Scientist: The target is the auxiliary subunit of a putative acetyltransferase A from Pentapetalae, possibly just one domain: MDEQKETEDVEELTKAIAFKPELQMLHLRAAFYESMSDYDLALRDCEAALCLDPNHKETLELYNRTLKESAEFYT

The starting binder is a nanobody: QVQLVESGGGLVQAGGSLRLSCAASGITSRRYLMAWYRQDPGKQRALVARILAFGITNYDDSVKGRFTISRDNAKNTVHLQMNSLKPEDTAVYYCNAIVAGDGGDYWGQGTQVTVSS

Modelled complex:
Amino acid sequence: MDEQKETEDVEELTKAIAFKPELQMLHLRAAFYESMSDYDLALRDCEAALCLDPNHKETLELYNRTLKESAEFYT
Amino acid sequence: QVQLVESGGGLVQAGGSLRLSCAASGITSRRYLMAWYRQDPGKQRALVARILAFGITNYDDSVKGRFTISRDNAKNTVHLQMNSLKPEDTAVYYCNAIVAGDGGDYWGQGTQVTVSS
């Protein structure tokens, strides 16, 4: 995976989110953070997305997976 | 291992209040979510309220404004304050936790809430 490309995508999403946080942008940034093994950042973006739509299935799946994955880095 | 113990259920008149508590033992990570589910006979458990690892809360629409979930991280205890209770709130309420590190999905034994008209 090209880490520079992911970092650039996260930077662009961060600008967009700062302007107007939307569910799809928060979910996507969380997915990039999970791919980069930045699990706390992924979890925080999932929580923000779930604040906007608590029943968003794809974000719930990402959240639960990321929570379980984070064990290897935070226990 | 993680164990969850619910308390605070009982019988109450419509319009009344109850406070459910769930004490968790054996949690070894600071990354965990806790939730309350309810179960009606013959149905799957349904989410009532959830508090996520960093403190965001979610509520089923039917309880918004009436129920409040809170967590005391020092004691690993979650509470559900149930106000303005209706007969439709009658159910068995289950505490649930998902904990980083052990991959587990943990459940308590349930506590009965009965709201009479």

With both chains numbered sequentially, how does it sit?

Colleague: Its CDR2 lies against target helices, with L52 and F54 packing around target E47, which hydrogen-bonds to the loop's backbone. CDR1 reaches target D40 and Y63, and CDR3 rests on target L67. Every structure and outcome here comes from a computed prediction, not a measurement.

Scientist: Binder I56 lies against target E47 and C51. Is binding predicted to be better with I56G?

Colleague: No, about the same, so the start remains the incumbent. Glycine only grazes E47, suggesting that the large side chain is dispensable.

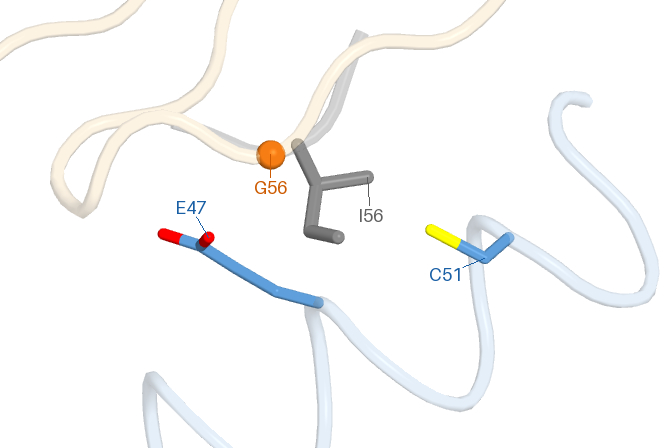
I56G beside target E47 and C51, with the old side chain gray, the new residue orange and target residues blue. The close-ups each come from a single predicted structure, whose polar contacts are dashed; some don't hold up in repeat predictions, and the text doesn't count them.

Scientist: L52 contacts target E47, L50 and Y63, while F54 covers target D40, L43, R44 and E47. Does L52P/F54Y enhance predicted affinity?

Colleague: No, it is greatly diminished, and no reliable pose emerges. Proline may distort the loop, or tyrosine's hydroxyl may fit poorly.

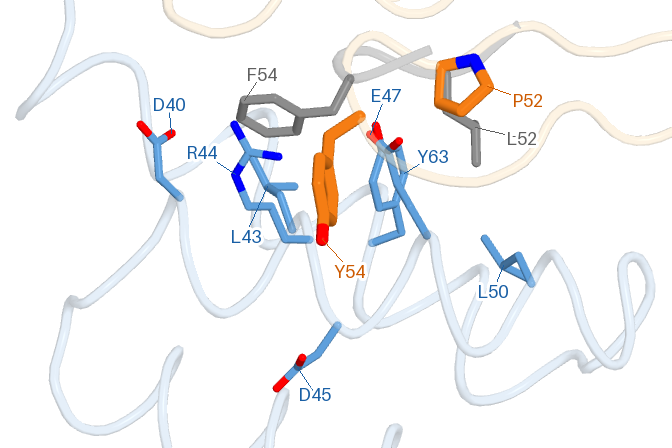
L52P/F54Y overlaid on the earlier pose, near target L43, E47 and Y63.

Scientist: L33 touches target Y63, F54 covers target L43, and G101 skims target A71. Is L33V/F54L/G101L predicted to be better, worse or tied?

Colleague: Tied. V33 keeps Y63, L54 keeps most of phenylalanine's contacts but loses target D40, and L101 meets A71. These hydrophobic replacements seem tolerable together.

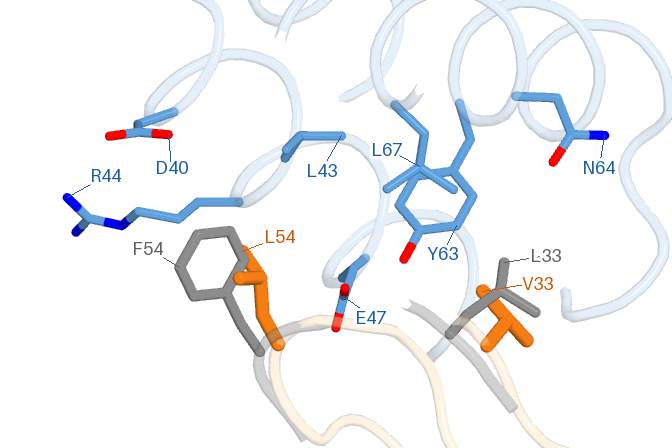
F54L and L33V with target L43, E47 and Y63.

Scientist: R31 forms a salt bridge with target D40, while A100 and G101 sit by target L67 and A71. Is R31Y/A100M/G101T expected to bind more tightly?

Colleague: No, far more weakly, without a dependable pose. Losing the charge pair or crowding CDR3 could be responsible.

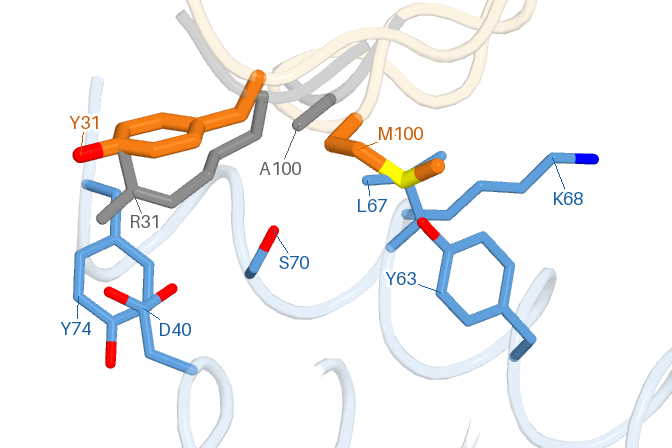
R31Y and A100M on the earlier pose, near target D40 and L67.

Scientist: What's the predicted outcome of R31K, which gives target D40 a different positive partner?

Colleague: An improvement, making it the incumbent. Lysine keeps the salt bridge and adds a hydrogen bond to target S70, while binder I98 gains target K68. The slimmer charged group may fit better between D40 and S70.

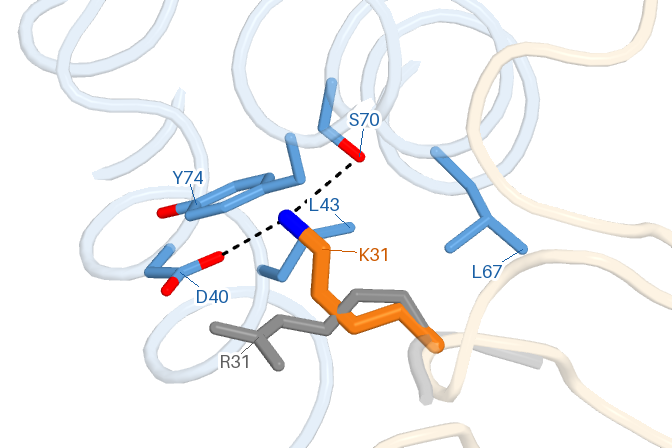
R31K with target D40, S70 and Y74.

Scientist: K31 now holds target D40 and S70, R50 bonds to target P54's backbone, and F54 lies over target L43. Does K31I/R50V/F54W bind better in the prediction?

Colleague: No, much worse, and its placement is uncertain. Two polar anchors disappear as the ring grows, and any of those changes might hurt.

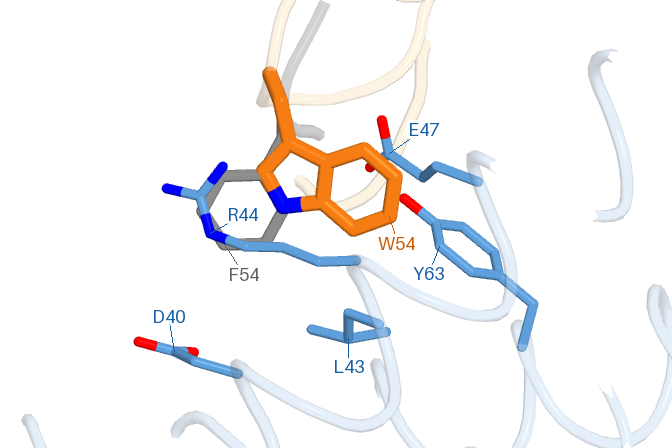
F54W superimposed on the earlier pose, by target L43, R44 and E47.

Scientist: K31N/G103D changes that same lysine and a glycine that brushes target K68. Is computed affinity enhanced over the incumbent?

Colleague: No, diminished. N31 hydrogen-bonds to target D40, D103 finds no lasting partner, and binder L33 loses target L67. A neutral amide probably replaces the salt bridge poorly, though D103 may contribute.

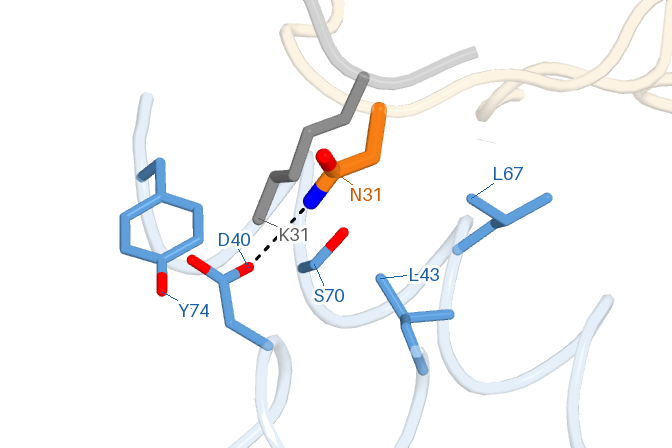
K31N with target D40 and S70.

Scientist: R50 bonds to target P54, and L52 nestles among target E47, L50 and Y63. How would you tag the prediction for R50Y/L52R: better, worse or tie?

Colleague: Worse by far, with no trustworthy pose. Arginine may be too long and polar for leucine's site, and tyrosine may not reproduce R50's hydrogen bond.

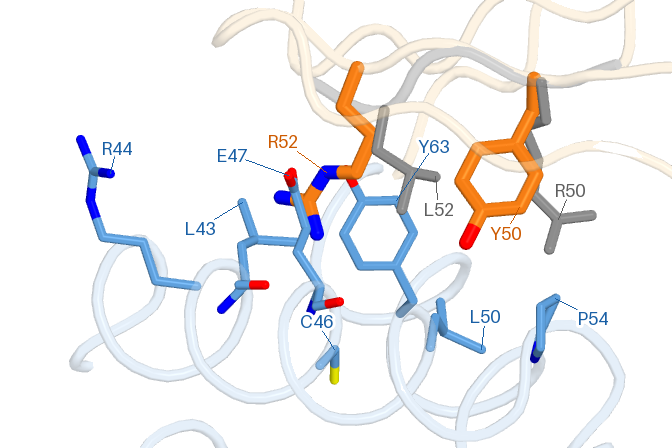
R50Y/L52R placed on the earlier pose, near target L50, P54 and Y63.

Scientist: K31V/F54Y alters the lysine paired with target D40 and the ring beside it. Is modelled binding tighter?

Colleague: No, much weaker, and the pose is unresolved. Valine cannot form the salt bridge, but F54Y also appeared in an earlier large loss, so either could matter.

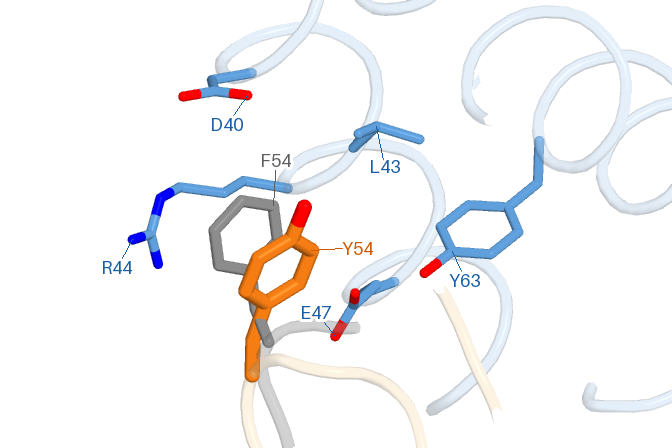
F54Y overlaid on the earlier pose, with target D40, L43 and R44.

Scientist: In the incumbent, G101 makes backbone-to-backbone hydrogen bonds with target L67 and K68. What's the computed outcome of G101W?

Colleague: A large reduction, with no convincing pose. This mutation stands alone, suggesting that such a close backbone approach leaves no room for a bulky side chain.

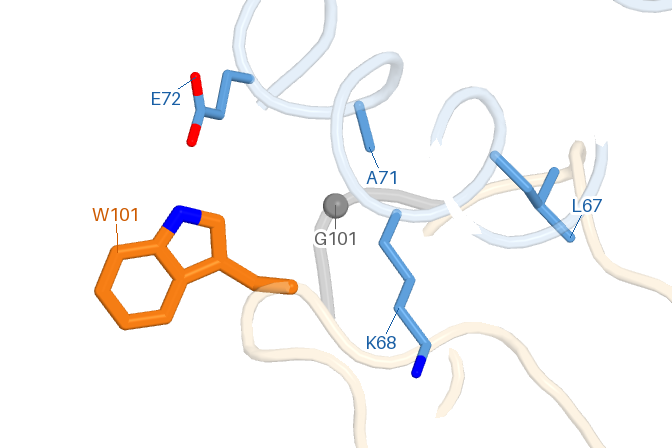
G101W on the earlier pose, beside target L67, K68 and A71.

Scientist: I56 contacts target E47, while V99 only skirts target L67 and K68. Should we expect better binding with I56A/V99I?

Colleague: Yes, better, and both mutations join the incumbent. A56 retains the packing and backbone bond to E47, and I99 remains peripheral. The contacts don't explain the gain.

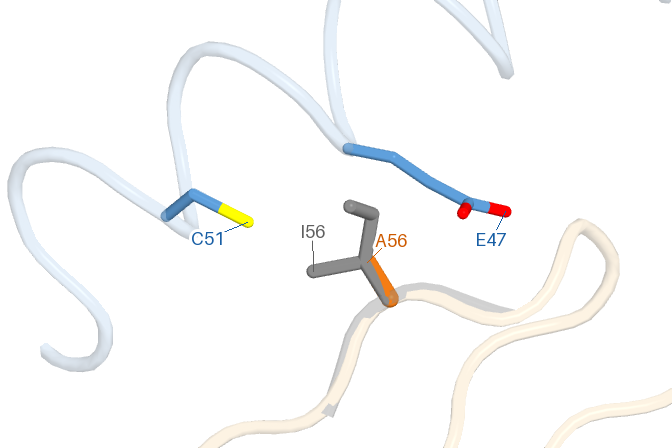
I56A with target E47 and C51.

Scientist: T28 lightly touches target E72 and Y74. Does T28I show enhanced predicted affinity?

Colleague: No, comparable, so it isn't kept. Isoleucine settles against Y74, but that contact apparently adds little.

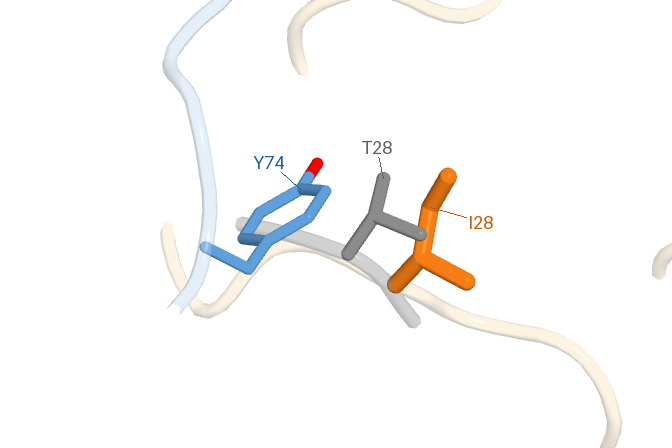
T28I beside target Y74.

Scientist: T28 and S29 both graze target E72 and Y74, while M34 has no stable target contact. Is T28I/S29Y/M34I predicted to be better, worse or tied?

Colleague: Better, and all three carry forward. Y29 packs against target F73, which I28 just brushes, while I34 still has no partner. Binder R30 gains target E72 and F73, and K31 bonds to target A71's backbone. The new ring may help organize the target's tail against CDR1, although this variant doesn't isolate its effect.

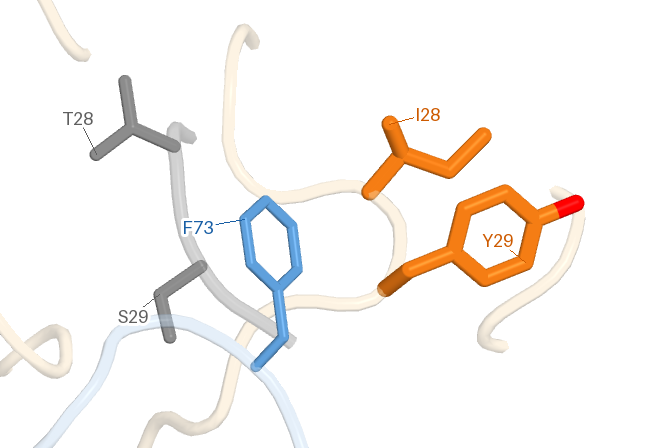
S29Y and T28I near target F73, with the old binder laid onto the new pose.

Scientist: Y29 rests on target F73, K31 links target D40 with the tail, and A56 touches target E47. Is Y29S/K31R/A56S predicted to bind more tightly?

Colleague: No, more weakly. R31 keeps the salt bridge and S56 adds a hydrogen bond to E47, but positions 29 to 31 all lose F73. The looser hold on the tail probably outweighs the added contacts.

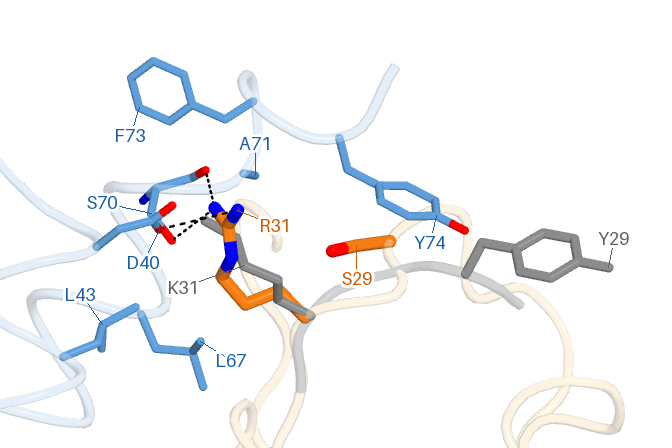
K31R and Y29S with target D40, F73 and Y74.

Scientist: Y29S/K31D again replaces the ring on target F73 and the lysine on target D40. What's the expected binding outcome?

Colleague: A large reduction. S29 loses contact, D31 merely skims target L67, and binder R30 releases target E72 and F73. Aspartate likely repels D40, compounding the lost packing.

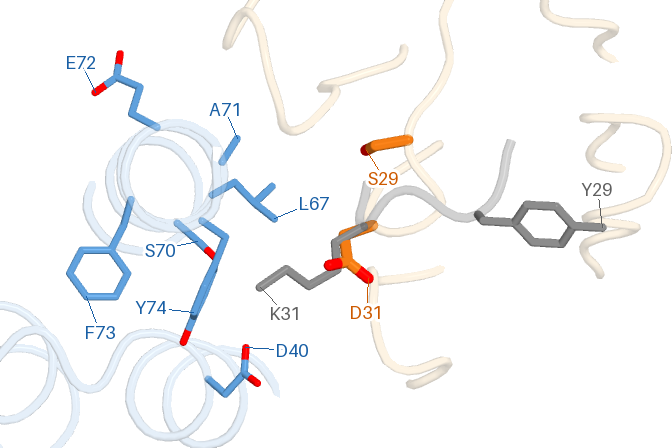
Y29S/K31D with target D40, E72 and F73.

Scientist: L52 and F54 flank target E47, with F54 now also reaching target Y74. Is L52V/F54M modelled to bind better?

Colleague: No, far worse, with no reliable placement. Both replacements are hydrophobic, so reach and shape seem to matter here too.

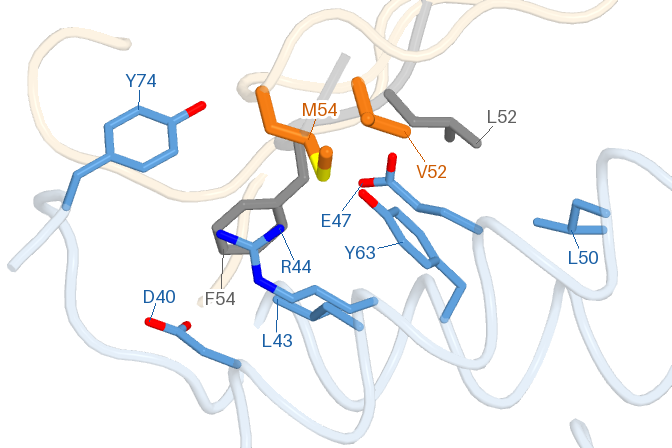
L52V/F54M superimposed on the earlier pose, near target E47, L50 and Y74.

Scientist: K31 holds target D40 and the tail, G55 grazes target E47, and G101 bonds to the backbone of target L67, K68 and S70. Does K31Y/G55P/G101H enhance computed affinity?

Colleague: No, it is sharply diminished, and the binder shifts. Y31 moves to target L43, E47 and Y63, P55 brushes target P54, and H101 reaches target D40, S70 and Y74. Binder R30 loses the tail. The new contacts apparently cannot replace the old arrangement.

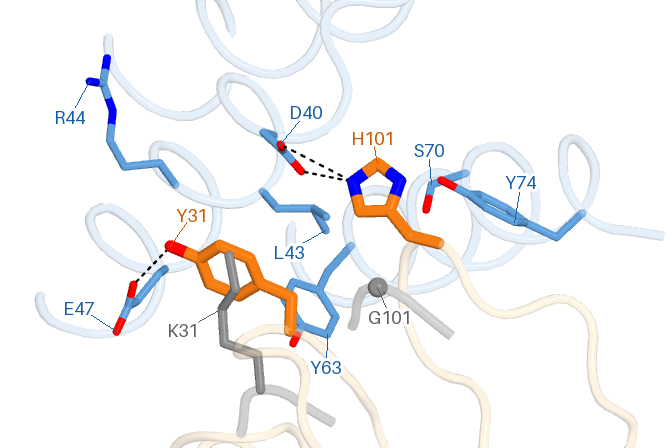
K31Y and G101H near target D40, E47 and Y74, with the old binder laid onto the new pose.

Scientist: A53's backbone bonds to target E47, Y63 and Y74. N58 bonds to target L50's backbone and touches target P54, while I99 skims target L67 and K68. Is the prediction for A53N/N58Y/I99V better, worse or a tie?

Colleague: Much worse. N53 loses Y74, Y58 loses the L50 bond, V99 has no steady contact, and binder K31 gives up much of the tail. A larger residue at 53 may displace that tail, but the mutations' effects can't be separated.

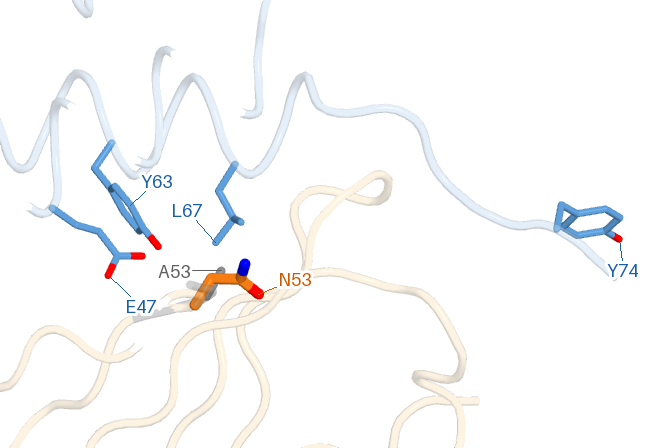
A53N with target E47, Y63 and Y74.

Scientist: G101 lies along the backbone of target L67, K68 and S70. Is G101L alone expected to bind more tightly than the incumbent?

Colleague: No, far more weakly. Leucine loses those hydrogen bonds and only grazes target A71 and T75, while binder R30 loses target E72 and F73. G101L was part of an earlier tie, but glycine had no such bonds in that background. Its value seems to depend on the surrounding interface.

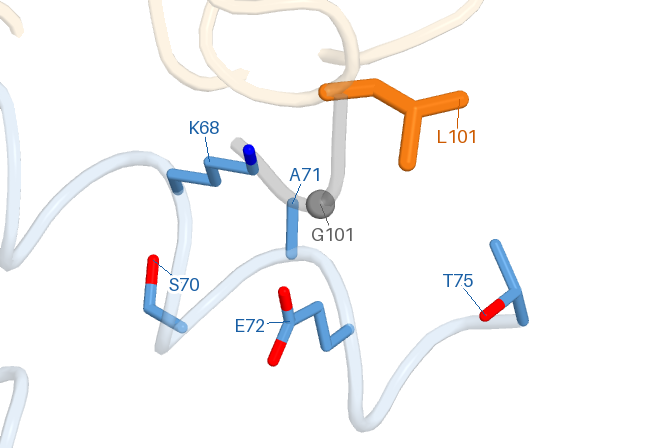
G101L with target K68, S70 and A71.

Scientist: Which design is best overall?

Colleague: The one carrying T28I/S29Y/R31K/M34I/I56A/V99I, which has a confidently modelled interface and is predicted to bind far better than the start: QVQLVESGGGLVQAGGSLRLSCAASGIIYRKYLIAWYRQDPGKQRALVARILAFGATNYDDSVKGRFTISRDNAKNTVHLQMNSLKPEDTAVYYCNAIIAGDGGDYWGQGTQVTVSS

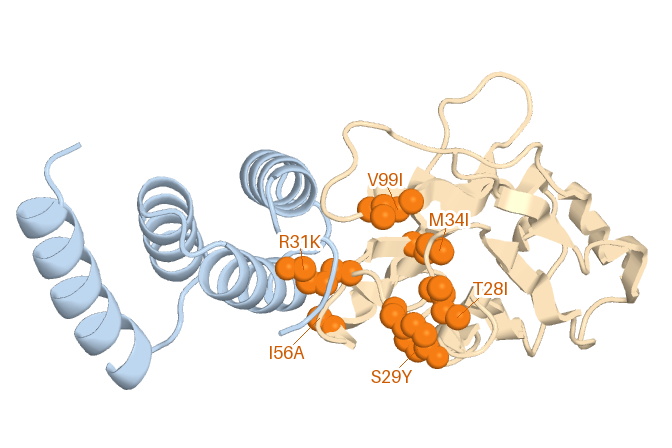
The final complex, with the target pale blue, the binder pale orange and side chains that differ from the start as orange spheres.

Scientist: What does this target want from a binder?

Colleague: The predictions favor a CDR2 whose backbone hydrogen-bonds to target E47, flanked by hydrophobic L52 and F54, with alanine at 53 and 56. Polar R50 and N58 hold the target's backbone nearby, while L33, I98 and A100 cover target L67.

In CDR1, they favor lysine at 31, pairing with target D40 while reaching the tail, alongside R30 on target E72 and an aromatic residue at 29 against target F73. In CDR3, they favor glycine at 101 once its backbone bonds have formed.

They disfavor bulk at 101 in that setting. Removing the positive charge at 31 or replacing L52 also looks costly, though that evidence comes only from combined mutations.